Substitutions in a minibinder against a Paenibacillus exonuclease domain-containing protein

Target, an exonuclease domain-containing protein from Paenibacillus (possibly a single domain of it): MNYIVMDLEFNGRKHYDIYPMEIIEIGAVKLDRNLNIIDTFQSYIKPKFEVNRFALKFCGIEKATLQKSDCFTDVISRFIDFCGDDYKLFAWGGSDFFNLFVDCKVNSLDNQWLNRLIDLTQFYDGGLQQALEAHGLTALGQHHSALDDALNAAQLVKLKPEILESEQYFMPNEFKICTGGIKKWISMSIDKAVKDGTLLTWQQFRRNPKTNAYLSIMNLNPAEVGMVETLFNKFWSQKYGRKLKKLQLA

Starting binder, a helical miniprotein of 87 residues: MSFRELVLEFVDVFVELDEAGKDKSEAYEIFDEVIANFGRNDQETESVLLLIAQHLSEKQLLKVIDYYAEKYGNEALAEYMRKLARQ

Structure prediction before any mutation:
């Protein structure tokens, strides 16, 4: 069995954007059961969306380097080969796993290979740097490299070998994966309708070009579009239940 | 809780309050927690501000930089970030 400690870096998106953050770098360390490093993986990923200049500065990467990189599908194919046939994935925080599920959906990739996922923050207090310092360890390499951050997380795995045997797997929330990127747009659209004294139906919201763009970007099937409708109706009923009844009677 | 997760919590609260024209003290309490845990020197604080910057409009980012400058007094880092924000 291989034990894969990974870290991700992201393009980043403004709070009001409807498209995902998207992964722009993956770094990983392969450990054997004796906790020896037996291989490493690193790749940048060519972004599908506009490059966020603050994300580039944060990661210390040149735009040209990123734009010459392989696409998500090709990089993930190589990463799956790197993992091998029998493995567990470890990351510092469930949000890395969540965003990996999102990007698989955006790129129409199978996600069944993401089945044994362990969030390392369950075993340590604070952030990665704080955990290293609390145990007398010095961070390795460069701060903004996915591979170096994966190497540092692997140091913490070596301190607690019971982590390898954990079966407390990260469980993806499909509803949040399908709806999370449109929540703000739903909220803003309903708030405007209430301010204007108008009823916004699901059919009217569904036809909006921005709503259509989200459904296309996320490759949502009809059942998953139903989850977006569920969130739309929930926002109306939970936040504006009395106002909704009043508008329907008028 | 990861560094990114706490920063995103700050951003969510800040944007909601700012767009509502409300007092932002609750958001700045989260910001101060981020700095206390992940911004303990200039290099770490630059990373905090760069991560926050990815999620805010220019106007919102400048408000956060102004709070940082006033609260923490690091005018050199604040001015560097303002220059980045205005590009």

All structures and outcomes were computed rather than measured, so every effect on binding should be read as a prediction.

The site included a target helix bearing the aromatic residues F54 and F58 and the basic residues R53 and K57. Binder helix 3 lay against it through S47, L50, L51, A53 and Q54, flanked by binder F3 and L61, while the backbone of helix 5 hydrogen-bonded to target R53. Binder helix 1 and H55 met the target loop around H15, and binder E5 reached target S95. Salt bridges joined binder E19 to target K184 and binder R40 to target E133. Each mutant was made from, and compared with, the best design at that point, termed the parent.

With M1A, L84F and Q87R, the binder's affinity was predicted to fall steeply. In the parent, M1 had no stable contact, Q87 grazed target R53, and L84 in helix 5 bonded to R53 through its backbone. The mutant could not be placed reliably on the target, so its contacts were unknown. An arginine near target R53 might have been repelled, but its effect could not be separated from those of the other substitutions.

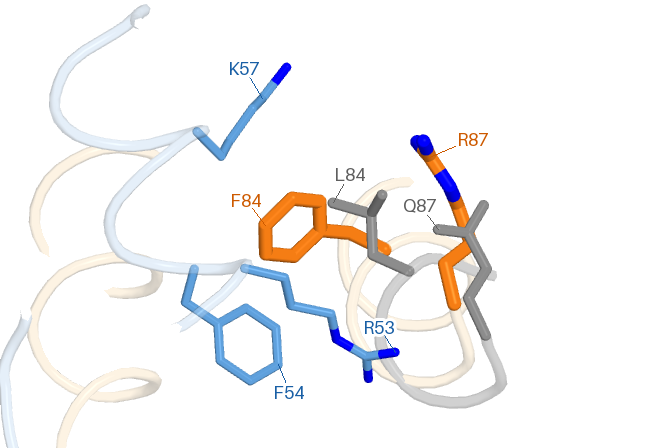
Binder Q87R and L84F beside target R53, F54 and K57, with old side chains in gray, new ones in orange and target residues in blue. These views use one predicted model apiece and draw its polar contacts as dashes; the description keeps to bonds found in a majority of the models.

By the model's reckoning, the L50V/L61I mutant was a weaker binder than the parent. In helix 3, V50 kept the leucine's contacts with target K57 and F58 and added F54, which binder L84 now also touched. In helix 4, I61 lost the leucine's packing against F54. Valine and isoleucine both branch close to the backbone, and that shape may have fitted the aromatic patch less closely despite the added contacts.

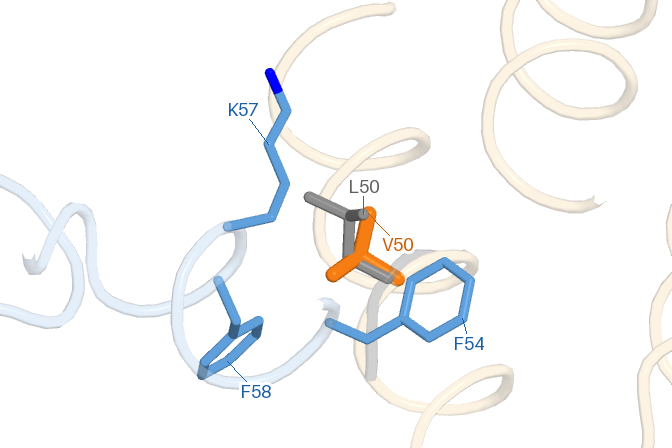
Binder L50V with target F54, K57 and F58.

For the R4I/N37S mutant, the computed verdict was a severely impaired binder. R4 in helix 1 had only brushed target F10, M21 and F58, whereas I4 packed against F10. S37 in helix 2 preserved the backbone hydrogen bond to target Q130, and binder H55 gained contact with target M21. These contacts did not explain the decline.

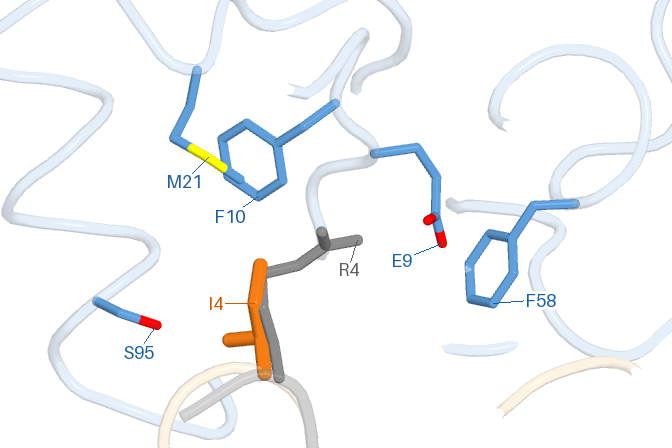
Binder R4I among target E9, F10, M21, F58 and S95.

After L51W and H55W, both in helix 3, predicted binding was greatly reduced. W51 retained target F58 and reached M21. W55 kept the main-chain bond to target H15 but exchanged the histidine's hydrogen bond to the R13 backbone for packing against R13 and M21. In helix 1, binder V15 and E19 gained contact with target Y16, while E5 lost its hold on target S95. The bulky rings may have shifted the binder, adding nonpolar contact at the expense of well-placed hydrogen bonds.

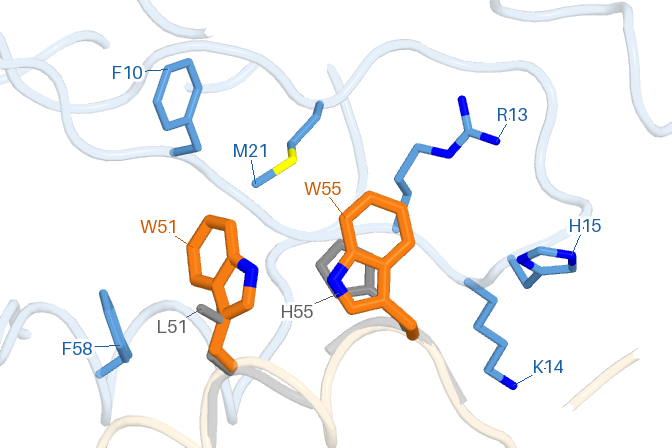
Binder H55W and L51W with target F10, R13, K14, H15, M21 and F58.

When the binder carried D12L and Q54H, its expected affinity dropped sharply. D12 in helix 1 had hydrogen-bonded to target H15, and Q54 in helix 3 had nestled against target N52, F54 and A55, with a backbone bond to N52. No dependable complex emerged for the mutant. A leucine side chain cannot replace the aspartate's hydrogen bond, and a histidine ring may not have fitted where the flexible glutamine lay. Either could have contributed.

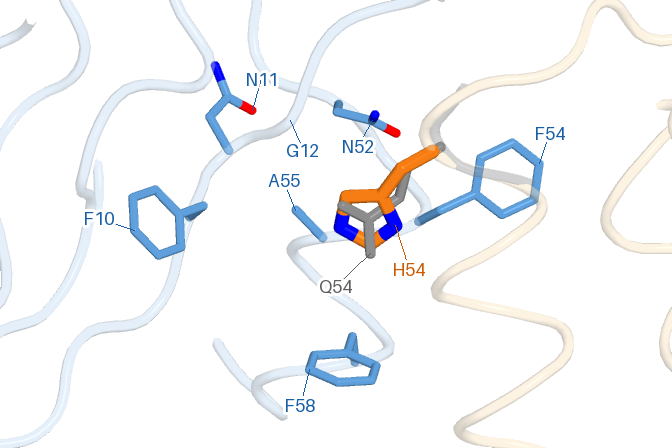
Binder Q54H with target G12, N52, F54, A55 and F58.

The model rated the M81F/L84E mutant a stronger binder than the parent. Both positions lay in helix 5, and neither methionine nor phenylalanine at 81 engaged the target consistently. E84 kept the backbone bond to target R53, packed against F54 and formed a salt bridge with K57. Binder A53 gained a backbone bond to target K14, while A85 lost its bond to R53. Placing a carboxylate beside this basic stretch was a plausible source of the gain, although L84E was never tested alone. This mutant became the parent.

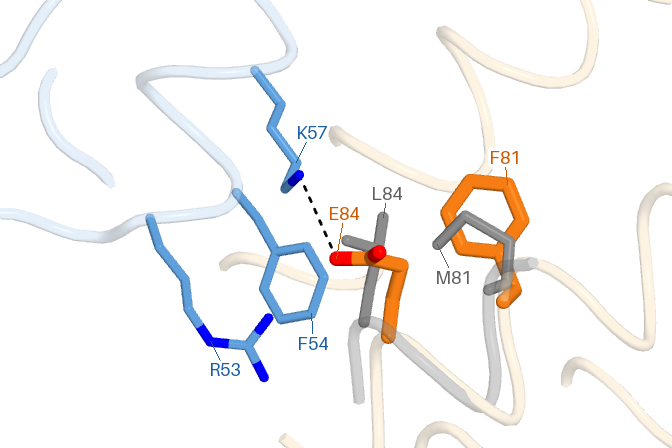
Binder L84E and M81F with target R53, F54 and K57.

The prediction for the S2Y/F3L/R4I mutant was strongly impaired binding. S2 had made only glancing contacts, and Y2 packed against and hydrogen-bonded to target T121. However, in this parent F3 rested against target F58 and H144, and R4 paired with target E9 while packing against F10. Neither L3 nor I4 held a stable contact. Binder E5 also let go of target S95, though D12 gained a salt bridge to target K184. The new interactions apparently did not offset the loosening of the start of helix 1.

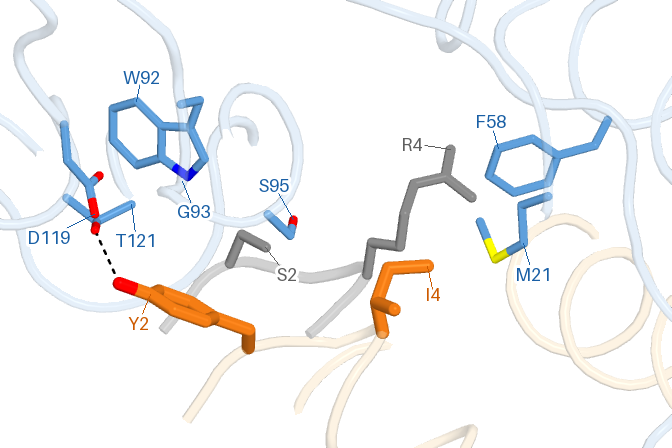
Binder S2Y and R4I with target M21, F58, W92, S95 and T121.

Following L8A and L61R, modelled binding was much weaker, and the binder's position was uncertain. L8 in helix 1 had no persistent target contact, so shortening it may instead have disturbed the binder's own packing. L61 had lain against target F54, and arginine would bring a positive charge to a nonpolar contact near target K14 and R53. Neither explanation was tested separately.

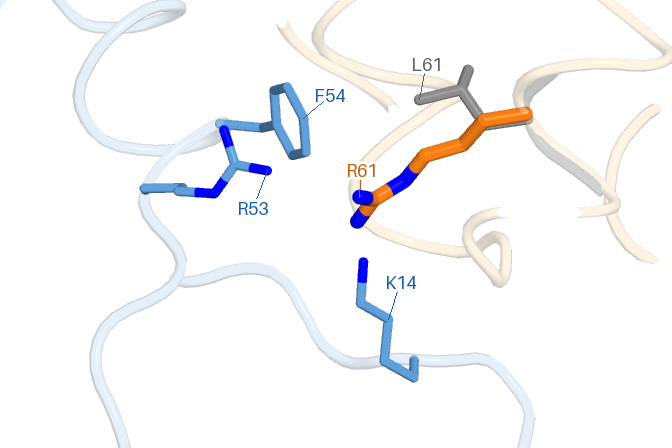
Binder L61R, superposed on the parent's pose, with target K14, R53 and F54.

With A20S, K22L and F38H in place, affinity was predicted to rise. Position 20 in helix 1 and position 22 in the following loop had no stable target contact before or after. In helix 2, F38 had packed against target G127, whereas H38 only skimmed G127 and Q130. A hydrogen bond from binder S47 to target H144 also disappeared. The contacts did not account for the improvement, which may have arisen within the binder itself. All three substitutions were carried forward in the new parent.

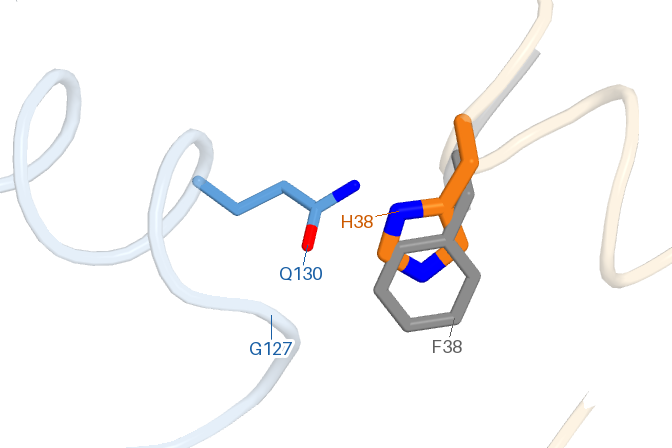
Binder F38H beside target G127 and Q130.

As modelled, the E5R/L51N/A85M mutant bound far more weakly than the parent, and it had no well-defined binding mode. E5 had packed against target G93 and S95 and hydrogen-bonded to the G94 and S95 backbone and the S95 side chain. A carboxylate accepts bonds from backbone amides and hydroxyls, a role arginine cannot fill. L51N put a polar amide where leucine had covered target F58, while A85 had been in only marginal contact with target R53 and F54. The first two changes seemed the likelier causes.

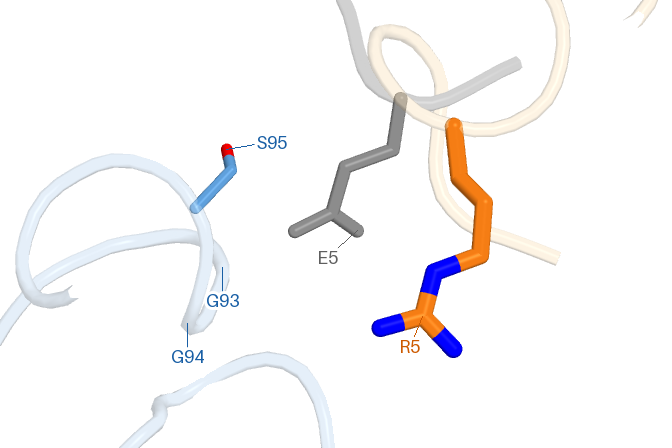
Binder E5R with target G93, G94 and S95.

For F3M, L50V and Q87H together, the model's verdict was a greatly impaired binder. M3 kept target F58 but lost H144, V50 again added F54 to K57 and F58, and H87, like the glutamine, merely brushed target R53. Binder L61 lost target F54 and E5 approached the like-charged target D119, although S47 regained its bond to H144. Both mutants containing L50V had now fared poorly, as had both lacking F3, which suggested a preference for the original residues without isolating either.

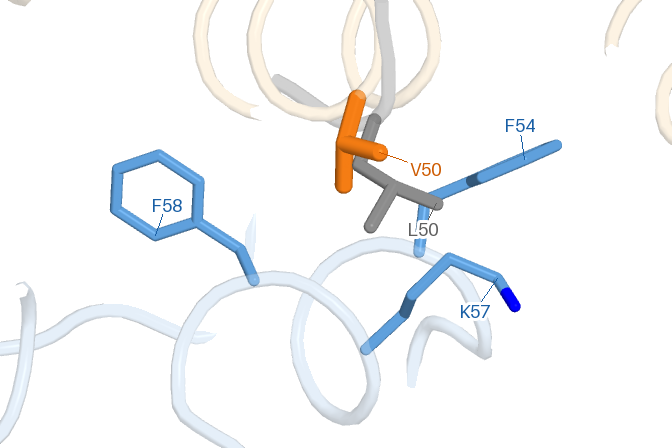
Binder L50V against target F54, K57 and F58.

Computed binding after N37Y and S57M was sharply reduced. N37 in helix 2 had packed against target Q130, and S57, in the loop after helix 3, had lightly touched target Y16. The larger side chains may have crowded these positions, but the mutant's placement was too uncertain to show a cause.

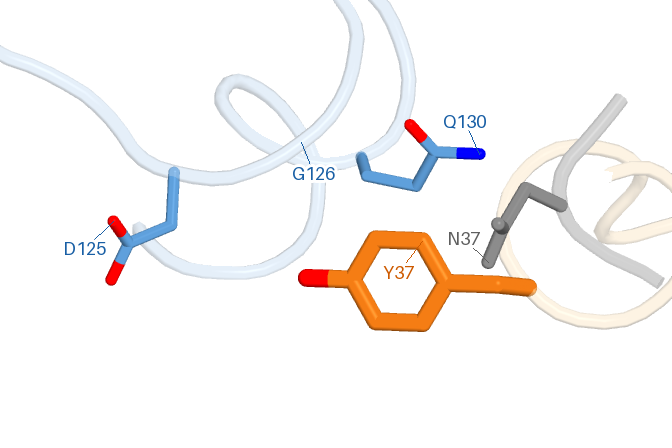
Binder N37Y, superposed on the parent's pose, with target D125, G126 and Q130.

Once the binder carried H38N and A53S, its predicted affinity fell a long way. N38 lost the histidine's faint contact with target G127 and Q130, while S53 in helix 3 kept both the backbone bond to target K14 and the packing against F54. Elsewhere, binder Q54 no longer packed against target G12, Q60 lost its hydrogen bond to target H15, and H55 gained target M21. A hydroxyl beside F54 may have been unfavorable, but these modest changes did not readily explain so large a decline.

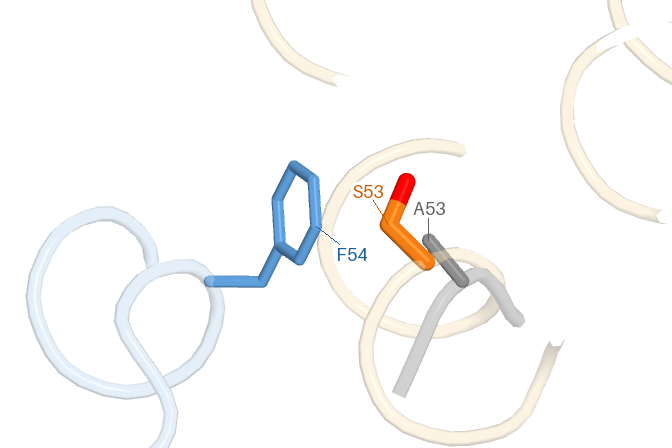
Binder A53S beside target F54.

By the model's estimate, the A85W/Q87Y mutant was a far weaker binder than the parent. A85 in helix 5 had sat at the fringe of target R53 and F54, and the terminal Q87 at the fringe of R53. No reliable arrangement of the complex was found. Large aromatic groups here might have obstructed the neighboring contacts of binder E84.

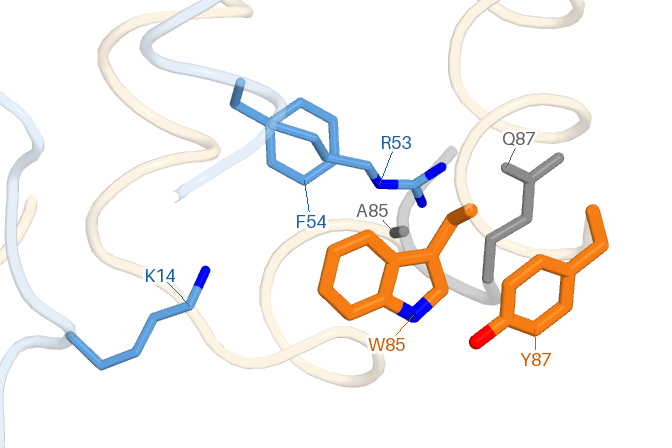
Binder A85W and Q87Y with target K14, R53 and F54.

The V15I/E19Q/R40V mutant was predicted to be severely impaired. In helix 1, I15 packed against target H15 as valine had, but Q19 lost the salt bridge to target K184 and only grazed M188. In the loop after helix 2, V40 lost the salt bridge to target E133. Binder Q54 again lost its packing against target G12, and Q60 its bond to H15, while H55 gained M21. Removal of the charge pairs was the simplest interpretation, though their separate contributions were unknown.

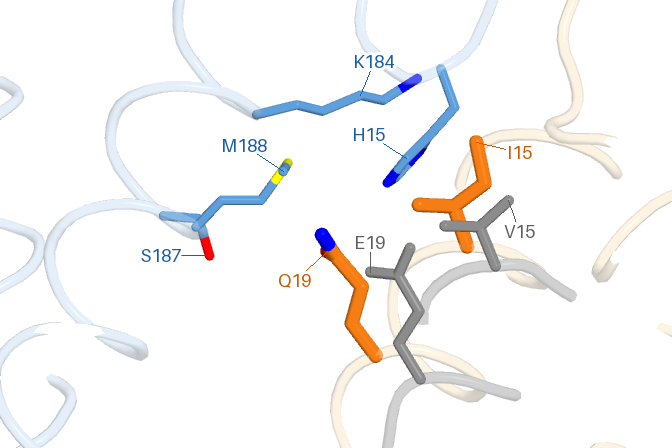
Binder V15I and E19Q with target H15, K184, S187 and M188.

The best design overall carried A20S, K22L, F38H, M81F and L84E. It was predicted to bind far better than the starting design, and its interface was modelled with confidence.

Final binder: MSFRELVLEFVDVFVELDESGLDKSEAYEIFDEVIANHGRNDQETESVLLLIAQHLSEKQLLKVIDYYAEKYGNEALAEYFRKEARQ

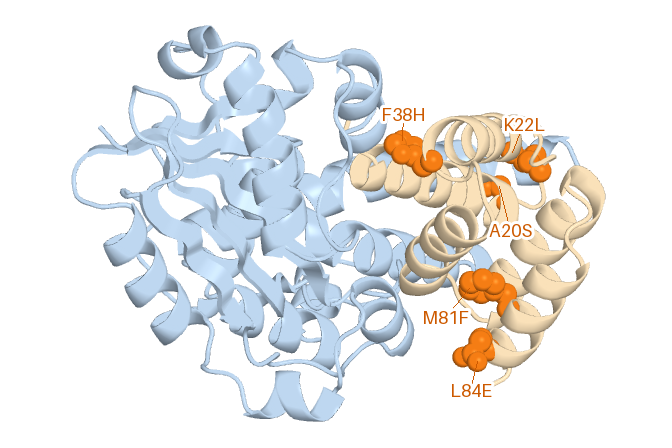
The whole final complex, with the target in pale blue, the binder in pale orange and side chains that differ from the start as orange spheres.

The predictions favored a binder that covered target F54 and F58 with closely fitting nonpolar side chains: phenylalanine at 3, leucines at 50, 51 and 61, and alanine at 53. Beside this patch they favored hydrogen bonding, from binder Q54, H55 and Q60 to the target loop spanning G12 to H15, and from an acidic residue at binder position 5 to target G94 and S95. Complementary charges completed the interface, with binder R4, E19, R40 and E84 paired with target E9, K184, E133 and K57, respectively.

The predictions disfavored mutants that removed those charges, put polar or charged groups against the aromatic patch, or replaced its leucine partners with β-branched residues. They also disfavored those that added large aromatic side chains at binder positions 37, 51, 55, 85 or 87. Because every mutant combined substitutions, these preferences were inferred from groups of changes and remained provisional for any single position.